Q: What chemical problem does this site pose for a binder?

A: The target, a CBS-domain-containing membrane protein from Halanaerobiales, presents exposed backbone that needs hydrogen-bond partners, flanked by a mix of greasy and charged side chains. A 71-residue minibinder has to satisfy all of these at once. Every structure and binding change discussed here is a computational prediction, not an observation.

Q: These are the sequences.

Target: MSIVKKYMMRTLNSVCASDKLEDVIEVMHRTEMSVLPVVSYENEFLGTIYGKNILRNIIPEEYGFLESHRLLYEVNQAAENLDEIKDKKVKEYMSTNTVPIKEMSKMDNLADIMLHNDESYLFVINEDNKLRGYISRADLLCYLLDVGEDRR

Starting binder: PTIVYFKYIDVDDDLSPEEKREILQKVAKINAEYIKAYPETLEQTKRVAKSVYDDPDIQELLEELLDEALQ

Structure prediction before any mutation:
Amino acid sequence: MSIVKKYMMRTLNSVCASDKLEDVIEVMHRTEMSVLPVVSYENEFLGTIYGKNILRNIIPEEYGFLESHRLLYEVNQAAENLDEIKDKKVKEYMSTNTVPIKEMSKMDNLADIMLHNDESYLFVINEDNKLRGYISRADLLCYLLDVGEDRR
Amino acid sequence: PTIVYFKYIDVDDDLSPEEKREILQKVAKINAEYIKAYPETLEQTKRVAKSVYDDPDIQELLEELLDEALQ
């Protein structure tokens, strides 16, 4: 039975809870990952920071059909809103309810998690809660291709 | 800032010392390039590298190879 460790990407690009949002945005851009793990100084998994959640804090929610709000919400306003929060800490915006995946878990268990929870990445830990890597949707698809080959 | 850019390769216990060194040289080279691009990450990257490998001899060899790659 194939386990998570076989398919995970062994990349530990990460940030800490005390880091600034500005630095996190740079890491997301540099790594081309819109979701990053948040770890302790000792590489223990603490949670997840989502690019979509940063964006929600600088772009107001839809407020209806009245007023052409897209005309009122220009790039300059979004940039000013970002300037107001860019120095705030990751811990103010991170999710602490994200459950990481154990590296010795079976790959079959991940399909439900990724499909039902709308997660693009699942972060992988060892028995000591240390970050070991991640599984993307592409990694899950690679596993499914292997399953298909084995049945033929 | 405690940002980390780190990539690794497993080092199986059954490998010869020569095979282990070859893998660790690849790991050191990859991560030296990250550190050269973002020098502020050096100390945290070394700390994360120790957390990835359990064998103290592997940890020490990687640190030596990383220091050499950064020369």
């Amino acid at each position: 039975m194939s386990i998570v460790k076989k398919y995970m990407m062994r990349t530990l690009n990460s940030v800490c809870a005390s880091d600034k949002l500005e630095d996190v945005i740079e890491v997301m851009h540099r790594t081309e990952m819109s979701v990053l793990p948040v770890v302790s100084y000792e590489n223990e998994f603490l949670g997840t920071i989502y690019g979509k959640n940063i964006l929600r804090n600088i772009i107001p929610e839809e407020y209806g059909f009245l007023e052409s709000h897209r005309l009122l919400y220009e790039v300059n306003q979004a940039a000013e809103n970002l300037d107001e929060i860019k120095d705030k800490k990751v811990k103010e915006y991170m999710s602490t309810n994200t459950v990481p995946i154990k590296e010795m878990s079976k790959m079959d268990n991940l399909a439900d998690i990724m499909l039902h929870n709308d997660e693009s990445y699942l972060f992988v830990i060892n028995e000591d809660n240390k970050l070991r890597g991640y599984i993307s949707r592409a990694d899950l698809l690679c596993y499914l291709l292997d399953v298909g080959e084995d049945r033929r | 800032p405690t940002i980390v850019y780190f990539k690794y390769i497993d080092v199986d216990d059954d490998l010869s010392p020569e095979e282990k060194r070859e893998i660790l040289q690849k790991v050191a080279k990859i991560n030296a390039e990250y550190i050269k691009a973002y020098p502020e990450t050096l100390e945290q990257t070394k700390r994360v590298a120790k957390s990835v490998y359990d064998d103290p001899d592997i940890q020490e060899l990687l640190e030596e190879l990383l220091d050499e790659a950064l020369q």

The first variant combines P1L, I3W and R47A. What happens?

A: Binder P1 grazes target D19 and D23, I3 rests on D23 and V27, and R47 hydrogen-bonds and leans against target Y41. Computed binding drops steeply, with no reliable pose. Crowding by tryptophan or loss of the arginine could each be responsible.

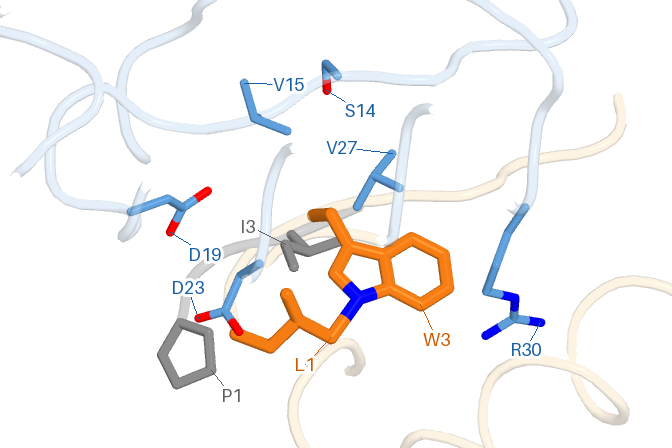
I3W and P1L near target D19, D23 and V27, with old side chains gray, new ones orange and target residues blue. Here and below, any dashes link polar atoms that lie close in one sampled model; the description keeps to bonds found in a majority of the models.

Q: What about F6V, D10E and Q44Y?

A: Binder F6 lies against target L12 and bonds through its backbone to L12 and N13. D10 forms a salt bridge with target R10, and Q44 bonds to target Y41's backbone. The variant ranks far worse and cannot be placed with confidence. No single mutation can be blamed.

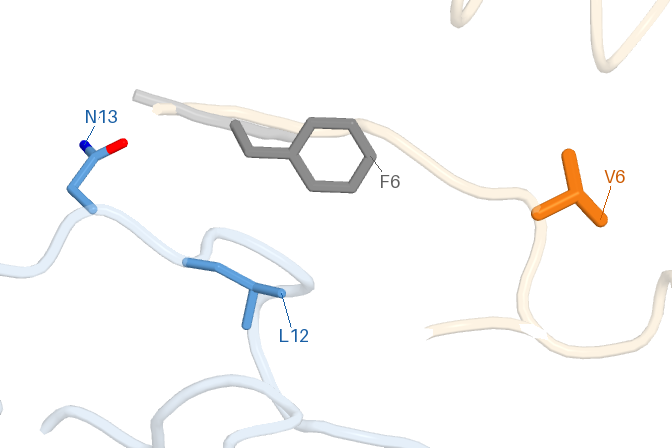
F6V laid onto the earlier pose, beside target L12 and N13.

Q: And Y38F alone?

A: Binder Y38 touches and hydrogen-bonds to target R30. The mutation is predicted to be neutral and is not kept. Phenylalanine retains the ring contact, suggesting that the hydroxyl adds little.

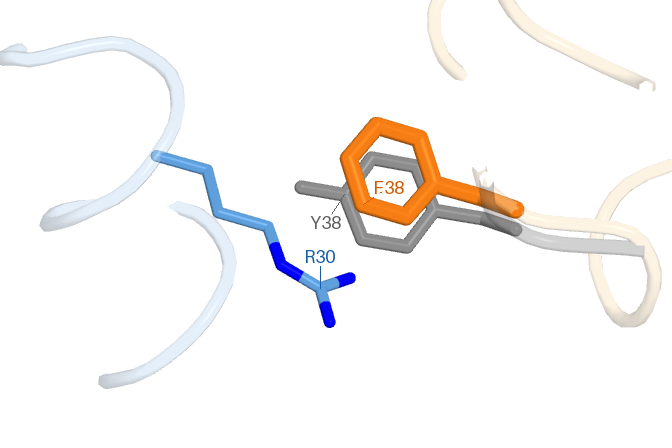
Y38F beside target R30.

Q: What does D10S do?

A: It replaces the binder aspartate paired with target R10. Computed binding goes down. Serine scarcely reaches the arginine, and the lost salt bridge is the likely cost.

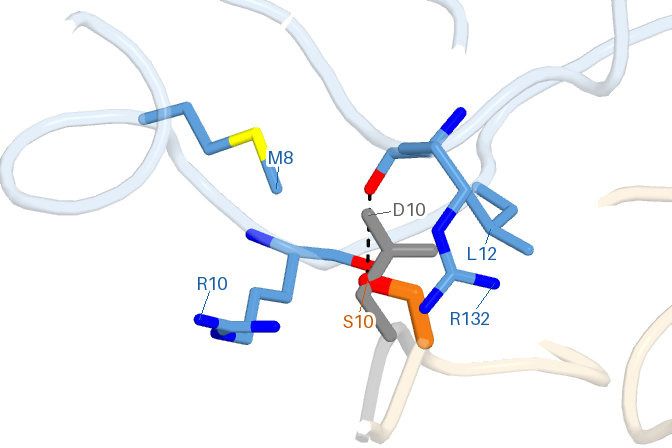
D10S near target R10, with the old binder laid onto the new pose.

Q: How does Y8T fare?

A: Binder Y8 pairs backbones with target R10, while its side chain covers R10, L12 and R132 and bonds to R132's backbone. The variant ranks better and becomes the current lead. Threonine keeps only the backbone pairing; elsewhere, binder Q44 gains a bond to target S40's backbone, and binder D54 nears the like-charged target E103. Threonine's preference for extended backbone may help, though the contacts don't clearly explain the gain.

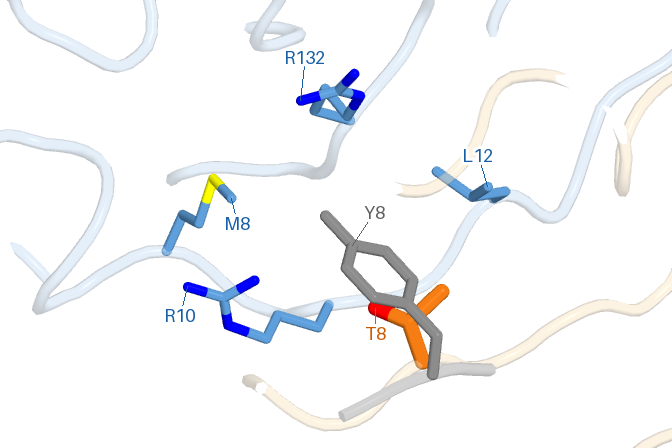
Y8T near target R10, L12 and R132.

Q: What about V4L?

A: Binder V4 pairs backbones with target S14. The mutation is predicted to be strongly deleterious, leaving no dependable pose. Valine branches at its beta carbon, which favors a strand-like shape; leucine may support that shape less well or simply be too large.

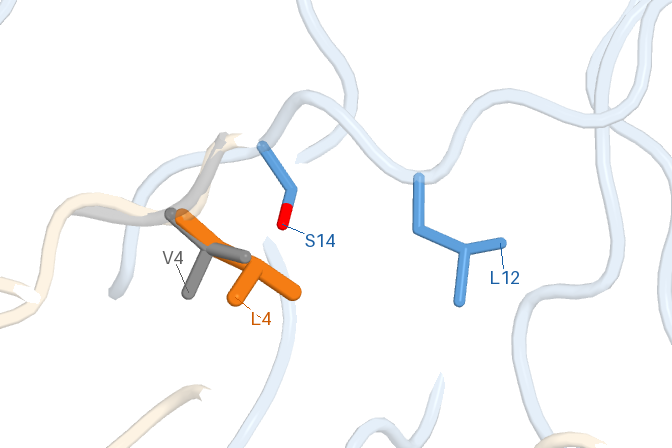
V4L near target L12 and S14.

Q: Suppose T2N, V4T and T8Y come together?

A: Binder T2 touches target C16 and Y41 and bonds to D19 through both side chain and backbone. V4 and T8 pair backbones with target S14 and R10. Computed binding goes up, making this the current lead. N2 keeps all but the side-chain bond, T4 preserves the pairing and beta branching, and Y8 regains target R10 and R132 with its ring. Binder Y5 loses target R30, and F6 its bond to N13. Credit belongs to the combination.

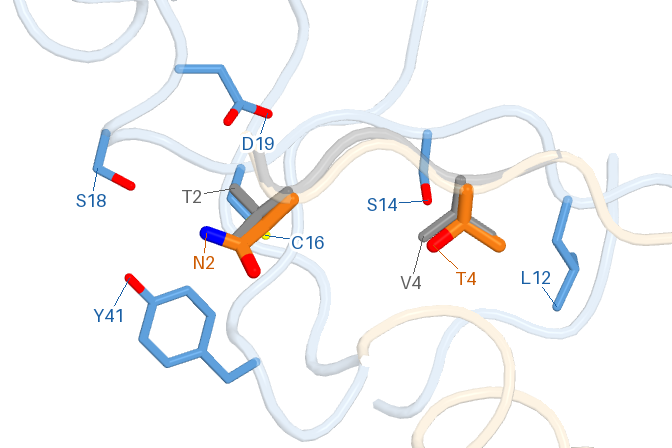
T2N and V4T near target S14, C16, D19 and Y41.

Q: And K7E?

A: Binder K7 only brushes target R10 and T11. The mutation is predicted to be beneficial and joins the current lead. Glutamate is just as peripheral, but binder I3 gains target V15, Y5 regains R30 and F6 bonds to N13 again, while Q44 loses its bond to Y41. Swapping positive for negative charge near target R10 plausibly helps the segment settle.

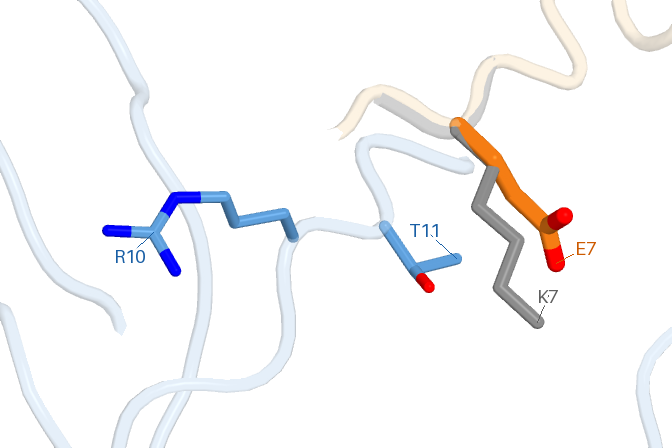
K7E beside target R10 and T11.

Q: What follows from Y5A, E7P and D54E?

A: Binder Y5 spans target N13, V27, R30 and T31, hydrogen-bonding to R30. E7 skims target R10 and T11, and D54 forms a salt bridge with target R132 near E103. The variant ranks much worse. A5 makes only backbone bonds, P7 stays peripheral, and E54 sits near target D128, with binder D10 taking over R132. Losing the ring may matter, but proline also removes a backbone hydrogen-bond donor.

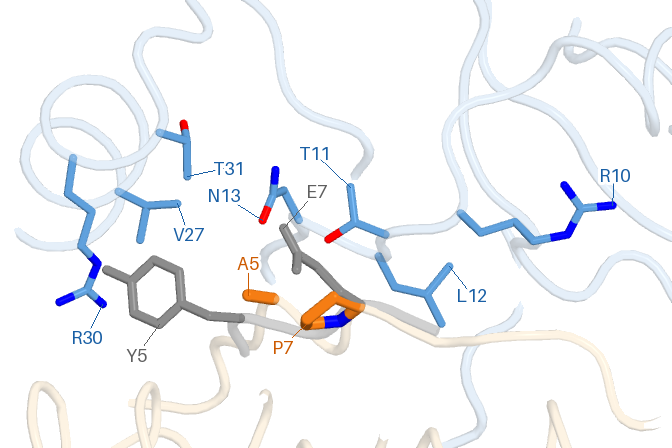
Y5A and E7P near target R10, T11, N13, V27, R30 and T31.

Q: How about N2I, E7N and S51W?

A: Binder N2 contacts target C16, D19 and Y41, and E7 is marginal. S51 bonds to target N43 and R132 and touches K130. Computed binding falls sharply. I2 loses C16, N7 bonds to target T11, and W51 lies against target E42 and N43 without serine's bonds. Either lost polar side chain, at 2 or 51, could account for it.

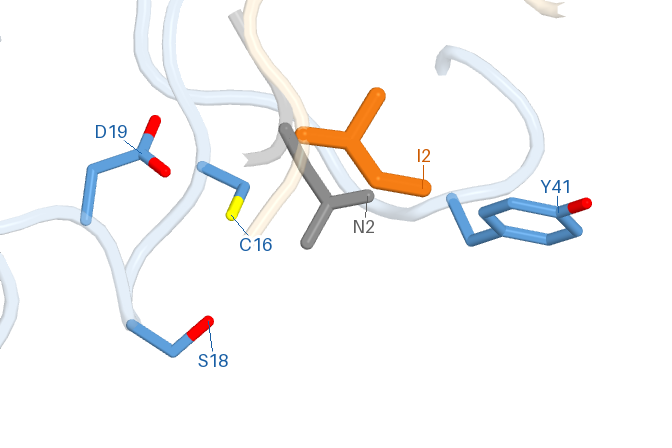
N2I near target C16, D19 and Y41.

Q: And Y5W, E7Q and Y8R?

A: These replace peripheral binder E7 and two tyrosines, one facing target V27, R30 and T31, the other R10, L12 and R132. The set is predicted to be highly deleterious, and no credible pose emerges. Arginine among target arginines might be repelled, but its effect is not isolated.

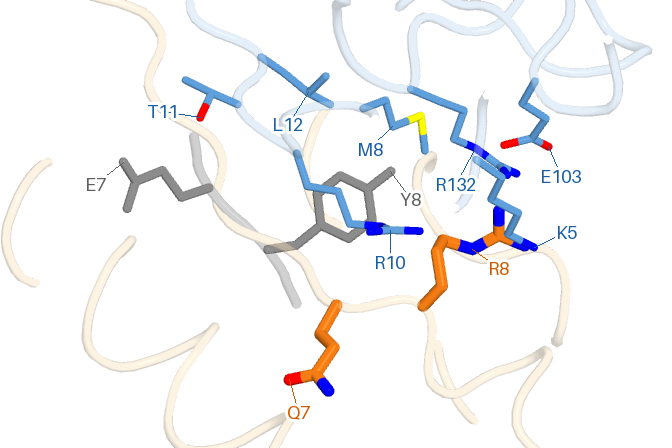
Y8R and E7Q laid onto the earlier pose, near target R10, T11 and R132.

Q: What does Y8E do?

A: It puts an acid where the binder's ring meets target R10, L12 and R132. The variant ranks far worse. E8 forms a salt bridge with R10, but its backbone pairing disappears and the pose shifts, moving binder N2 from target C16, D19 and Y41 to S14. The charge pair apparently cannot make up for the disturbed alignment.

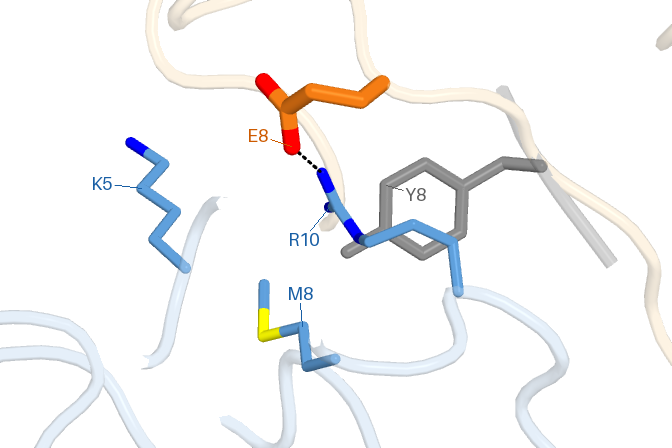
Y8E near target K5, M8 and R10, with the old binder laid onto the new pose.

Q: What about F6L?

A: Binder F6 sits against target L12, with backbone bonds to L12 and N13. Computed binding is essentially unchanged, so F6 stays. Leucine keeps both kinds of contact with L12, though not the N13 bond, suggesting that a sizable hydrophobic side chain suffices.

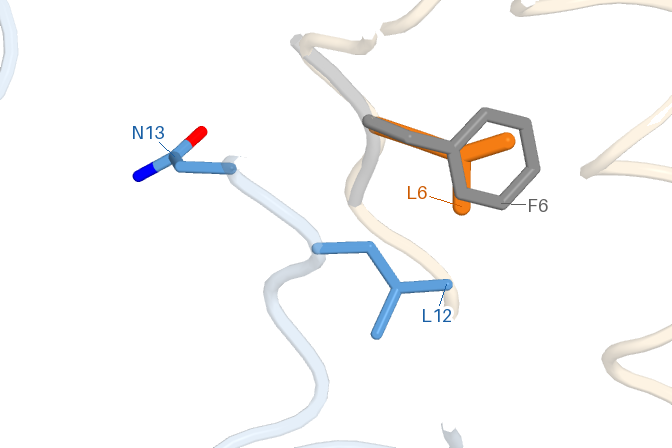
F6L beside target L12 and N13.

Q: And E7D?

A: Binder E7 makes only glancing contact with target R10 and T11. The variant ranks about level, and the current lead keeps E7. Aspartate adds a hydrogen bond to T11, so the shared charge probably matters more than that bond.

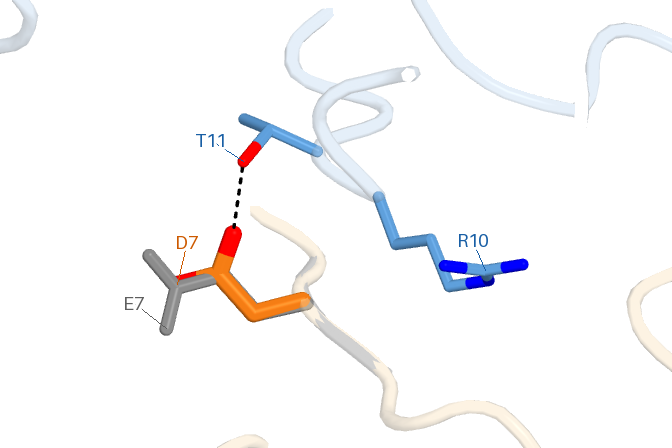
E7D beside target R10 and T11.

Q: How does N2V fare?

A: Binder N2 nestles against target C16 and Y41, its backbone bonded to D19. Computed binding goes down a long way. Valine hardly meets C16 or D19, and binder Y5 loses target V27 and R30. Since similarly shaped threonine is tolerated in earlier designs, polarity seems important here.

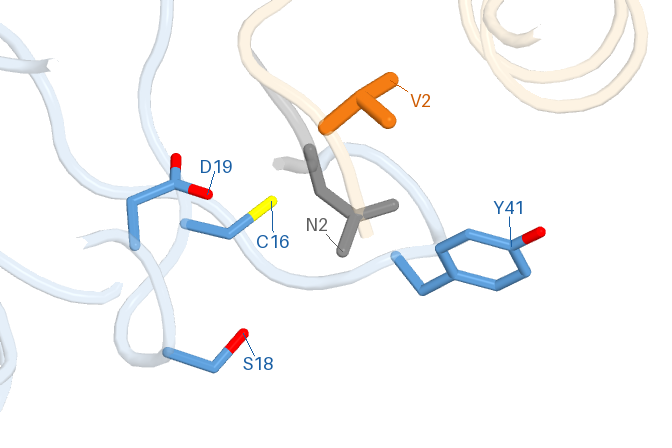
N2V near target C16, D19 and Y41.

Q: What about Q44E?

A: Binder Q44 touches target C16 and Y41 and bonds to S40's backbone. The mutation is predicted to be severely deleterious. Glutamate retains just a faint contact with Y41. It lacks the amide's hydrogen-bond donor, which a backbone carbonyl would need, and its charge may suit this acidic neighborhood poorly.

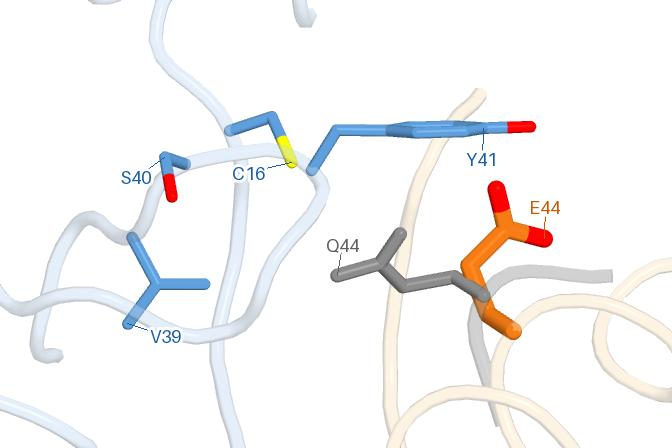
Q44E near target C16, S40 and Y41.

Q: And Y8A?

A: This strips the binder's ring from target R10, L12 and R132. The variant ranks much worse, with no trustworthy pose. Ring loss alone is an incomplete explanation, since threonine does well in an earlier background. Tyrosine and threonine both favor extended backbone more than alanine or glutamate do, which may be the common thread.

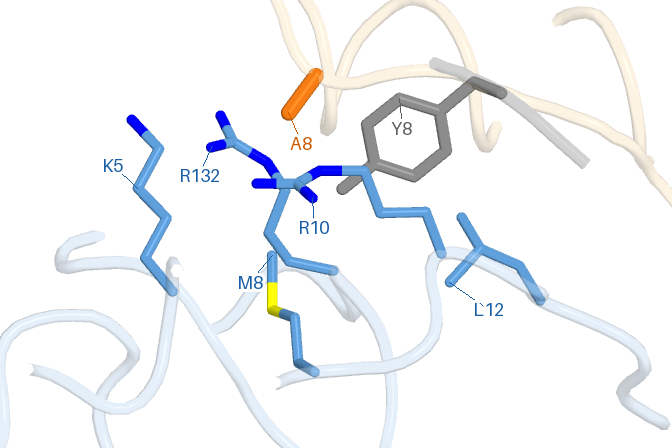
Y8A laid onto the earlier pose, near target R10, L12 and R132.

Q: What happens with P1Q, Y5L and E7W?

A: Binder P1 and E7 lie at the interface's fringe, while Y5 reaches target N13, V27, R30 and T31. Computed binding drops heavily. Q1 and W7 remain marginal, L5 keeps only N13, and binder R47 no longer leans on target Y41. The lost tyrosine is a plausible cause, though the charge at 7 goes too.

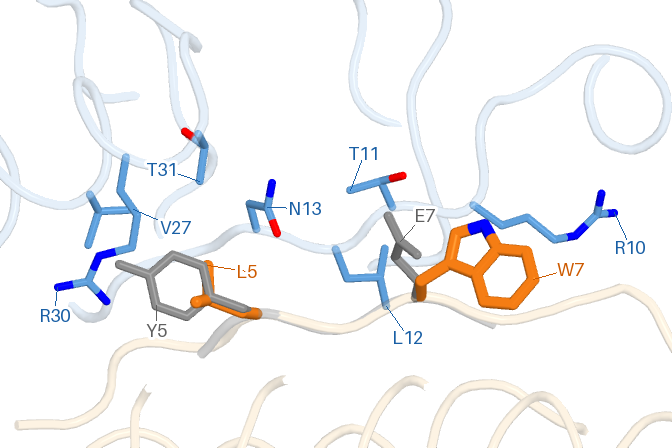
Y5L and E7W near target R10, T11, N13, V27, R30 and T31.

Q: And Y38W?

A: In the current lead, binder Y38 simply rests on target R30. The variant ranks worse. Tryptophan spreads onto target E26 and V27, while binder Y5 loses V27 and its bond to R30, and I3 loses V15. The larger ring seems to displace useful neighbors.

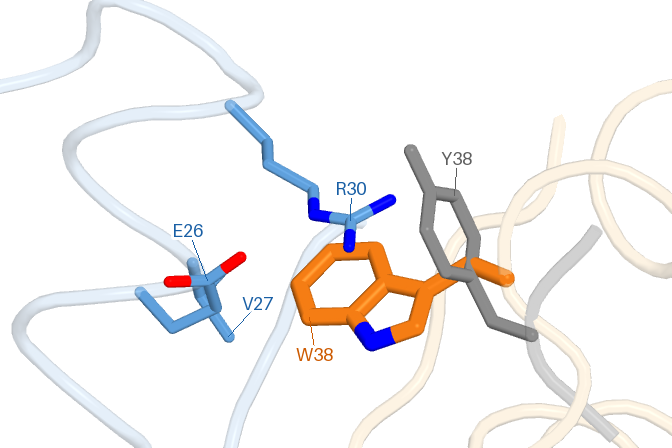
Y38W near target E26, V27 and R30.

Q: Which design comes out best overall?

A: The one carrying T2N, V4T and K7E, with tyrosine back at position 8. It ranks far better than the start in predicted binding, and its modelled interface is confident.

Final binder: PNITYFEYIDVDDDLSPEEKREILQKVAKINAEYIKAYPETLEQTKRVAKSVYDDPDIQELLEELLDEALQ

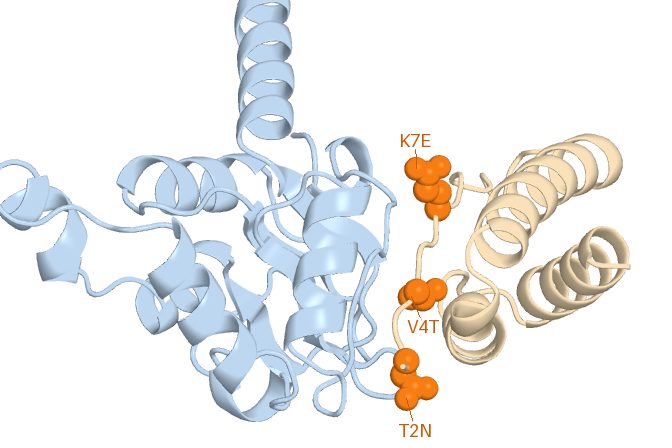
The final complex, with the target pale blue, the binder pale orange and side chains that differ from the start as orange spheres.

Q: What does this target want from a binder?

A: The predictions favor an extended segment whose positions 4, 6 and 8 pair backbones with target S14, L12 and R10. They favor a small polar residue at binder position 2, beta-branched threonine or valine at 4, phenylalanine or leucine at 6, and tyrosine at 8, where threonine also serves in one background. Acidic residues at 7 and 10 suit the area around target R10. Binder I3 and Y5 cover the patch around target V27, though neither is changed alone.

Beyond that segment, the predictions favor tyrosine or phenylalanine at binder position 38 against target R30, and glutamine at 44 beside target S40 and Y41. Binder R47, V48, S51 and D54 complete the modelled interface, without separate tests. Choices to avoid in the binder are valine at 2, leucine at 4, alanine or glutamate at 8, serine at 10, tryptophan at 38 and glutamate at 44.